Student: The target is a DUF5678 domain-containing protein from Planctomycetota.

Target sequence: MNMQEFLKNRQQFCPDELAKYAGKFVAWSPDGSRILASDDDEFRLDATIKASGHDPADVLVSFVPYPDEVILGGGGIVE

Starting nanobody, numbered sequentially: DVQLVESGGGLVQPGGSLRLSCAASESTLSGSNMAWYRQGPGEQRELVAVINRYGFTMYADSVKGRFTISRDNAKNMVYLLMSNLRPEDTAVYYCNRFLEGPWGQGTQVTVSS

Predicted structure:
């Protein structure tokens, strides 16, 4: 897995689809193109990641901000 | 508001080494993916290294083989060991949870002969 490819695919993920996970942690596929699992509790994700056929040790997790927030170029959160 | 404090930056000659540290208040960093970012003069902030909660690491191609991210969960610390530094590594370095803000003040690294 390549960091640049992961970030490119993550950035291109459909915003409307991502907004469905607002307020939750999401586990990303190794290439950053798909959400494998989501949960309010970051630690509970491991079981779902395993069920999807992936090793939690190789997976990155991020938090999804609420849909009315705007992130402008630098990762800031603006209401 | 500062929950993460970066330190260890400074002025170093090309080919030199530095170890950056990221200290957190008594938060739950041990369960988080952690990352180092940098922003050079007039540049956008870029992801440099990430470490997941199990110790898996990824690096930007520009630093692979020269930088090492690590963590000490007992001390709630994350580190970036930078070796064989080059002038283009000059930047303010930031530590944060992976793909999260807000940002702290960072620590300045300047590589100059």
């Amino acid at each position: 897995m390549n960091m640049q490819e992961f970030l490119k695919n993550r950035q291109q993920f459909c915003p409307d689809e991502l907004a469905k996970y607002a307020g939750k942690f999401v586990a990303w596929s190794p290439d950053g193109s798909r959400i494998l699992a989501s949960d309010d509790d970051e630690f509970r994700l491991d079981a779902t990641i395993k069920a999807s056929g992936h090793d939690p040790a190789d997976v990155l997790v991020s938090f999804v901000p609420y849909p009315d927030e705007v992130i402008l170029g630098g990762g800031g959160i603006v209401e | 508001d500062v929950q993460l404090v970066e330190s260890g930056g400074g002025l170093v000659q090309p080919g030199g080494s530095l170890r950056l540290s990221c200290a957190a208040s008594e938060s739950t960093l041990s369960g988080s993916n952690m990352a180092w970012y940098r922003q050079g003069p007039g540049e956008q902030r870029e992801l440099v290294a990430v470490i997941n909660r199990y110790g898996f690491t990824m690096y930007a191609d520009s630093v692979k083989g020269r930088f090492t991210i690590s963590r000490d969960n007992a001390k709630n610390m994350v580190y970036l060991l930078m070796s064989n530094l080059r002038p283009e590594d000059t930047a303010v370095y930031y530590c944060n949870r992976f793909l999260e803000g807000p940002w702290g003040q960072g620590t300045q690294v300047t590589v100059s002969s």

Tutor: All structures and mutation effects here are computed predictions, not measurements.

Student: The first design is V50Q+F98M. In the binder, V50 rests on target L60, and F98 on target F6 and L60. What happens?

Tutor: The pair is expected to reduce affinity. No reliable binding arrangement emerges, but this hydrophobic patch may dislike a polar glutamine, miss the aromatic ring, or both.

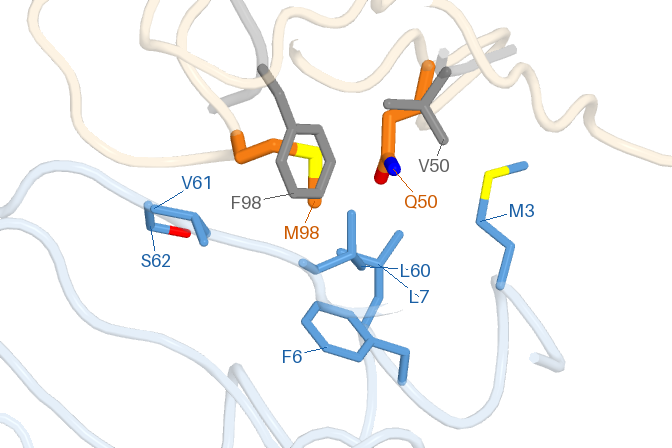
V50Q+F98M near target F6 and L60, with old side chains gray, new ones orange and target residues blue. Only one of the repeated predictions is pictured each time, with dashes for its possible hydrogen bonds; the text counts only contacts that most of the models share.

Student: Back on the starting sequence, what about N52S? In CDR2, N52 hydrogen-bonds to the backbone of target A57.

Tutor: The calculation disfavors it and cannot place the binder with confidence. Serine is probably too short to reproduce the bonding of the asparagine amide.

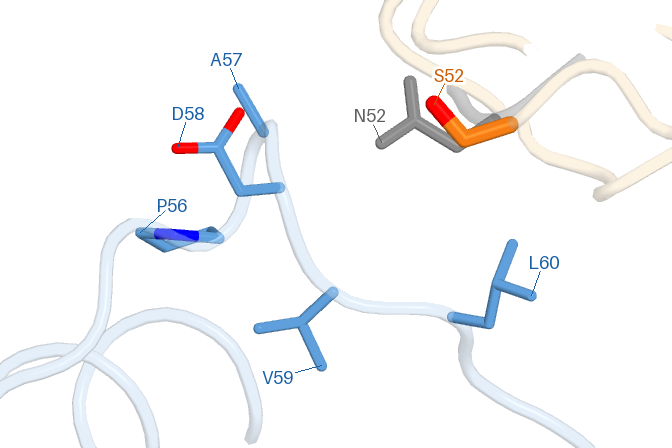
N52S beside target residues P56 to L60.

Student: And S32N+N33V in CDR1? S32 grazes target E42, while N33 lies against target L60 and hydrogen-bonds to the V61 backbone.

Tutor: That is predicted to be neutral, so it is not kept. N32 makes a backbone hydrogen bond with target E42, and V33 contacts L60 and V61 without the old bond. Binder R53 gains target F43, while binder M58 loses L60. Gains and losses may cancel.

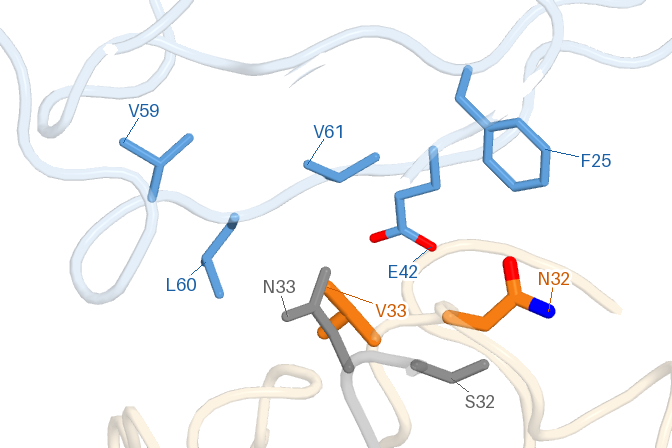
S32N+N33V with target E42, L60 and V61.

Student: Next is M58W+L99I. Binder M58 touches target M1, M3 and L60, and L99 in CDR3 touches target S62.

Tutor: Together they are predicted to be deleterious, leaving the complex uncertain. Tryptophan may be too bulky for a flexible methionine's place, or isoleucine's branching may fit poorly.

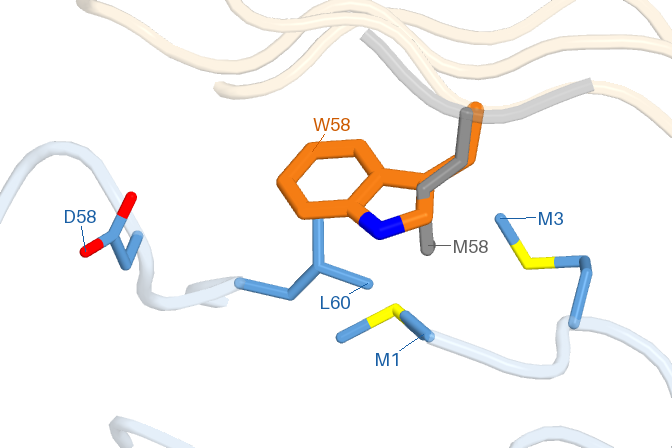
M58W among target M1, M3, D58 and L60.

Student: How does Y59H+F98M fare? Y59 in CDR2 only brushes target M3, and F98 sits on target F6 and L60.

Tutor: It is disfavored relative to the start, with no dependable pose. Both designs containing F98M lose ground, which suggests the ring matters, though neither tests that mutation alone.

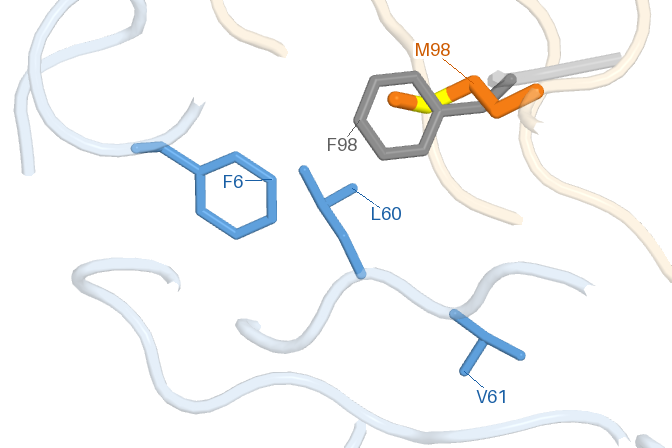
F98M, overlaid on the earlier design's pose, near target F6, L60 and V61.

Student: What of G31E+Y54F? G31 in CDR1 skims target E42 and F43. Y54 in CDR2 hydrogen-bonds to target D46 and lies against D46, P56 and A57.

Tutor: Expected affinity is about unchanged, and the start remains the best design so far. E31 leans on target F43, while F54 keeps P56 and A57 but loses D46. Either the hydroxyl is dispensable or the new contact compensates.

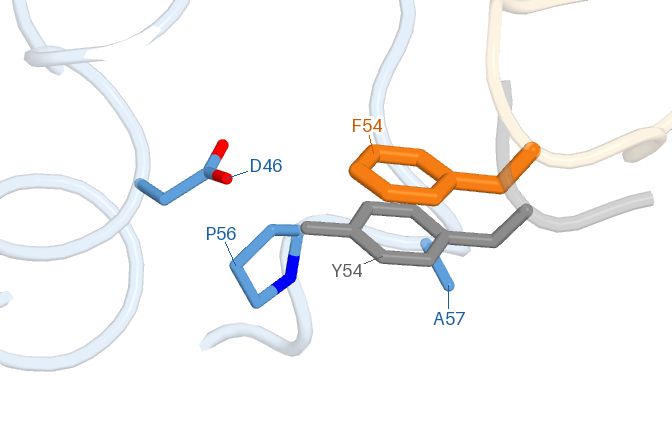
Y54F beside target D46, P56 and A57.

Student: Then Y54F+L99V, changing that same tyrosine and the leucine on target S62?

Tutor: This combination is expected to reduce affinity, and its contacts cannot be trusted. Since Y54F is tolerated alongside G31E, suspicion falls on the shorter valine, without proof.

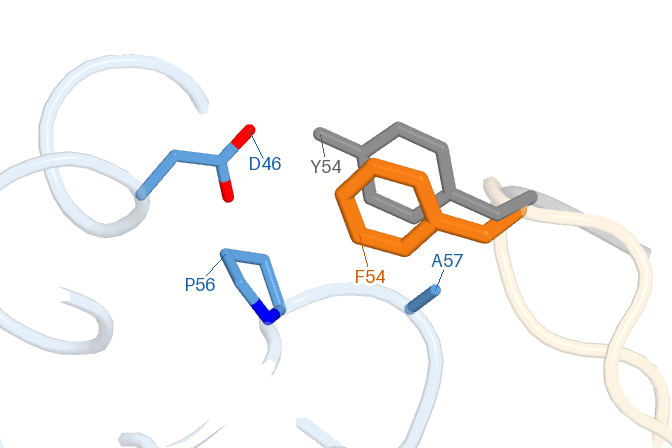
Y54F, superimposed on the earlier design's pose, with target D46, P56 and A57.

Student: R53Y+Y59R changes two CDR2 residues. R53 forms a salt bridge with target D46, and Y59 brushes target M3. What is predicted?

Tutor: A neutral result, so neither is adopted. Y53 finds no lasting partner, and R59 still only brushes M3. The salt bridge seems to add little, perhaps because pairing the charges barely repays stripping their water.

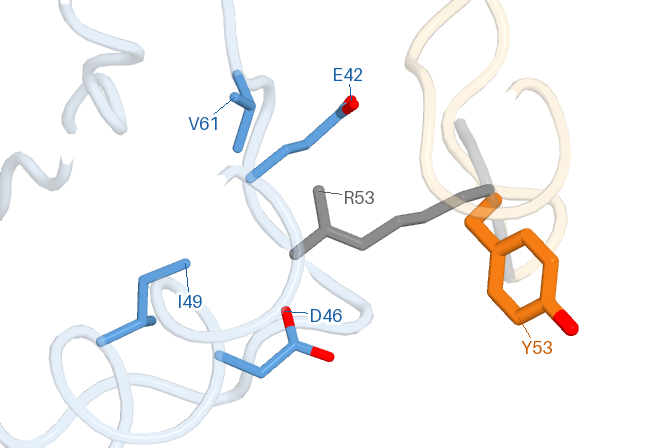
R53Y near target E42 and D46.

Student: And S32E+R53Y, replacing the serine beside target E42 and the arginine paired with D46?

Tutor: The calculation again has no preference, and the start stays. Y53 remains unengaged, and E32 puts a negative charge near target E42. The binder shifts and its P102 meets target L72, possibly offsetting the repulsion.

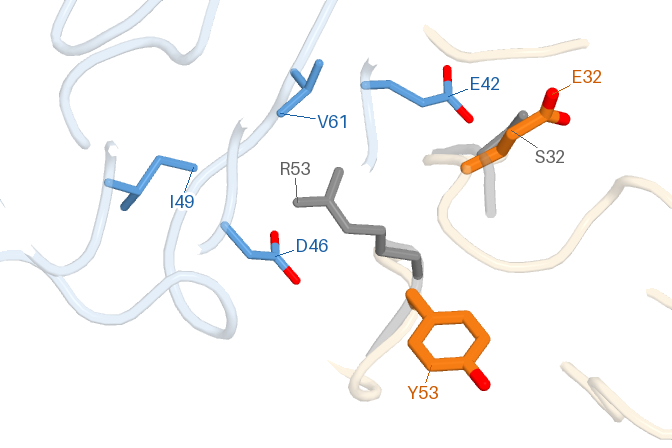
S32E+R53Y with target E42, D46, I49 and V61.

Student: What about G31H+N33T? G31 hardly reaches target E42 and F43, while N33 contacts target L60 and bonds to the V61 backbone.

Tutor: It is expected to enhance affinity and becomes the best design so far. H31 settles against target F43, and T33 retains the V61 hydrogen bond. Adding a ring contact while preserving that bond plausibly helps, though the mutations' shares cannot be separated.

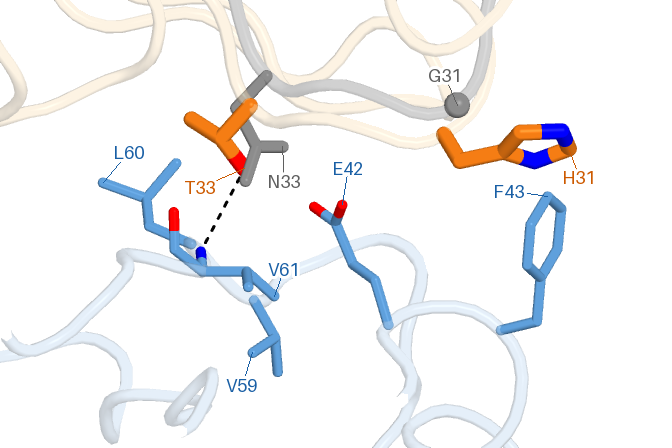
G31H+N33T facing target E42, F43, L60 and V61.

Student: On that background comes S32M+E100A. S32 now hydrogen-bonds to target E42, and E100 in CDR3 rests on target F63.

Tutor: The pair is predicted to be beneficial, and both carry forward. M32 only grazes target E42, and A100 only grazes target L72. However, binder H31 now presses against E42 and hydrogen-bonds to it, and binder R97 forms a salt bridge with it. Removing a competing hydroxyl and a negative charge may let these partners engage E42.

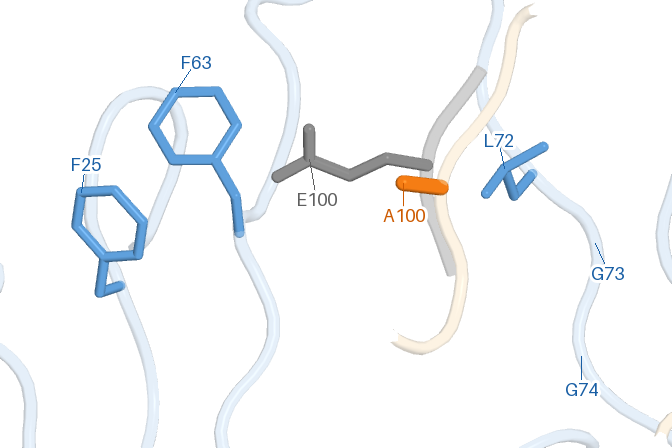
E100A near target F25, F63 and L72.

Student: How about R97Y+L99R in CDR3? R97 has that bridge to target E42, and L99 now touches target R10 and S62.

Tutor: It is strongly disfavored and is dropped. Y97 holds no stable contact, R99 lies on target F63, and H31 loses its E42 hydrogen bond. Binder M32 gains target F25 and binder F56 gains target D58, evidently not enough. Losing the grip on E42 is a likely cause, and arginine may also be unwelcome near positively charged target R10.

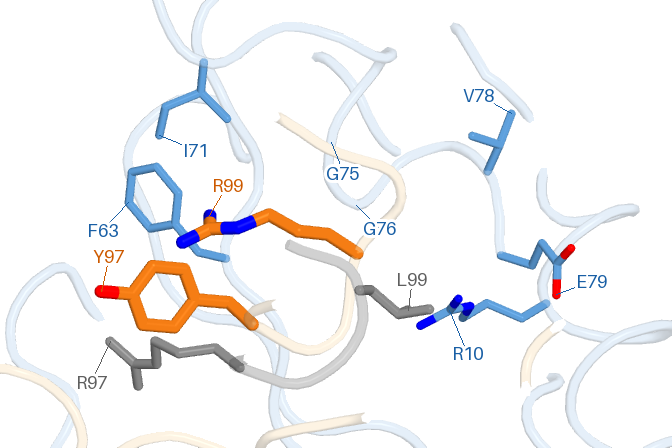
R97Y+L99R with target R10 and F63 among the surrounding residues.

Student: And Y54N+F56M in CDR2? Y54 engages target D46, P56 and A57, while binder F56 covers target L60.

Tutor: Affinity is expected to fall, so both aromatics stay. N54 keeps only target A57, and although M56 reaches target M1, D58 and L60, the binder moves and its V50 loses L60. The rings may provide broad surfaces that keep the loop seated.

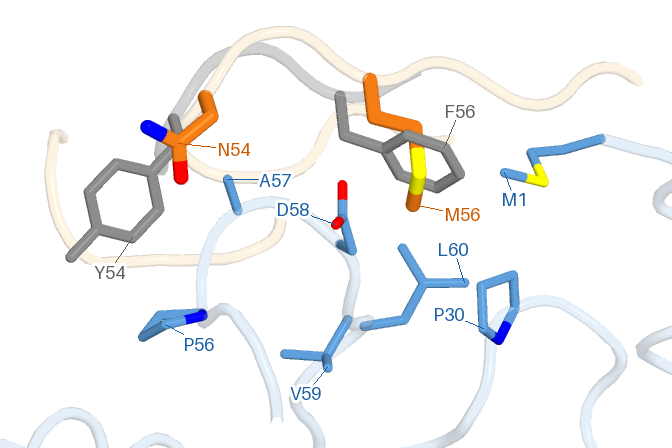
Y54N+F56M near target M1, P56, A57, D58 and L60.

Student: What does R53A do alone? That arginine still pairs with target D46.

Tutor: The calculation favors it, making this the best design so far. A53 has no persistent target contact, and binder V50 loses target L60, so the contacts do not explain the gain. With the neutral R53Y designs, it suggests this salt bridge is dispensable.

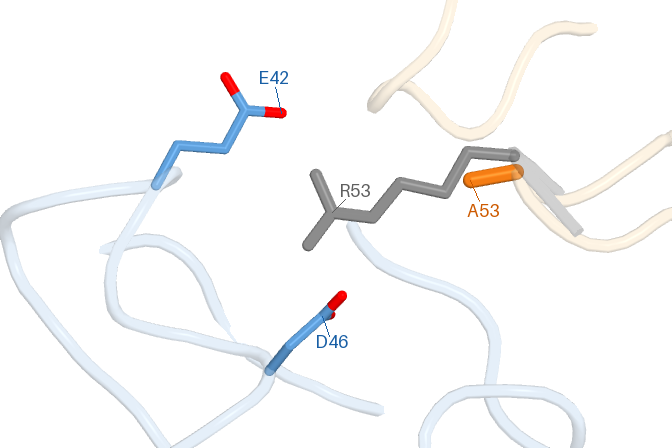
R53A beside target E42 and D46.

Student: Then L29I+M34L, at two CDR1 positions without steady contact with the target?

Tutor: These are predicted to be beneficial and are kept. Neither new residue engages the target, but binder V50 regains target L60. Altered packing within the nanobody might position its binding surface better.

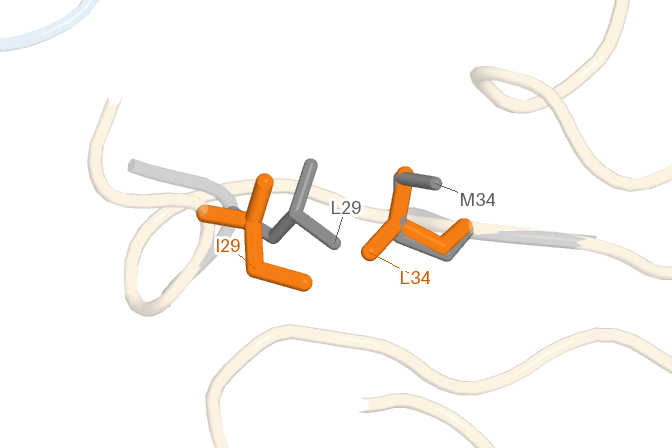
L29I+M34L, with no target residue close enough to be drawn.

Student: What about N52M+Y59F? N52 now hydrogen-bonds to the backbones of target A57 and V59, and binder Y59 lightly touches target M3.

Tutor: That is expected to reduce affinity sharply, and no credible pose is found. Methionine cannot replace the amide's hydrogen bonds. Since N52S is also deleterious, position 52 is the likelier cause, though Y59F may contribute.

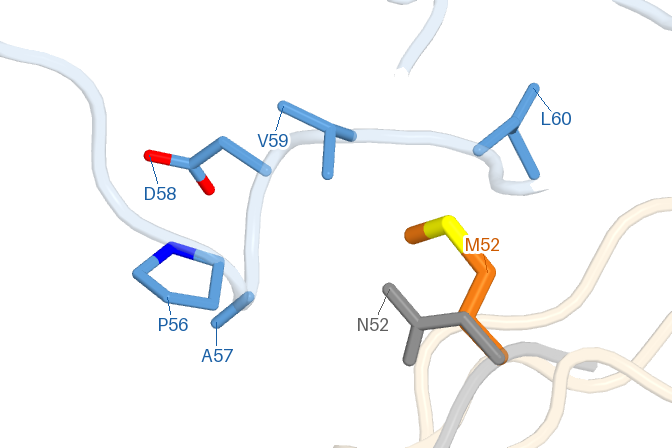
N52M alongside target residues P56 to L60.

Student: Which design is best overall?

Tutor: The one carrying L29I+G31H+S32M+N33T+M34L+R53A+E100A. It is strongly favored over the start, with a confidently predicted interface.

Its sequence is: DVQLVESGGGLVQPGGSLRLSCAASESTISHMTLAWYRQGPGEQRELVAVINAYGFTMYADSVKGRFTISRDNAKNMVYLLMSNLRPEDTAVYYCNRFLAGPWGQGTQVTVSS

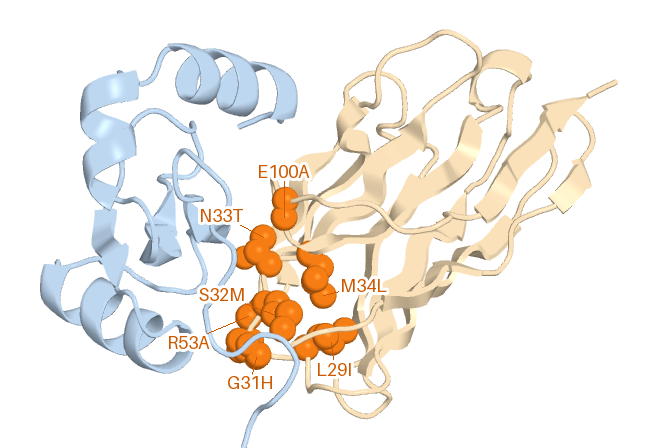
The final complex, with the target pale blue, the binder pale orange and side chains that differ from the start as orange spheres.

Student: So what does this target want from a binder?

Tutor: The predictions favor hydrophobic cover for target L60, supplied by binder V50, F56 and F98, and for the target's N-terminal M1, M3, F6 and L7, shared among binder L47, M58 and F98. They favor compact polar side chains that bond to the target backbone, namely N52 and T33. Target E42 is best served here by binder H31 and R97, with H31 also lying on F43. An aromatic ring at binder position 54 suits target P56 and A57, and leucine at 99 is retained beside target S62. Position 53 does better as alanine despite losing a salt bridge.

They argue against replacing N52 and, less certainly because those mutations come in pairs, against giving up R97, L99 or the rings at 54, 56 and 98, making position 50 polar, or enlarging position 58.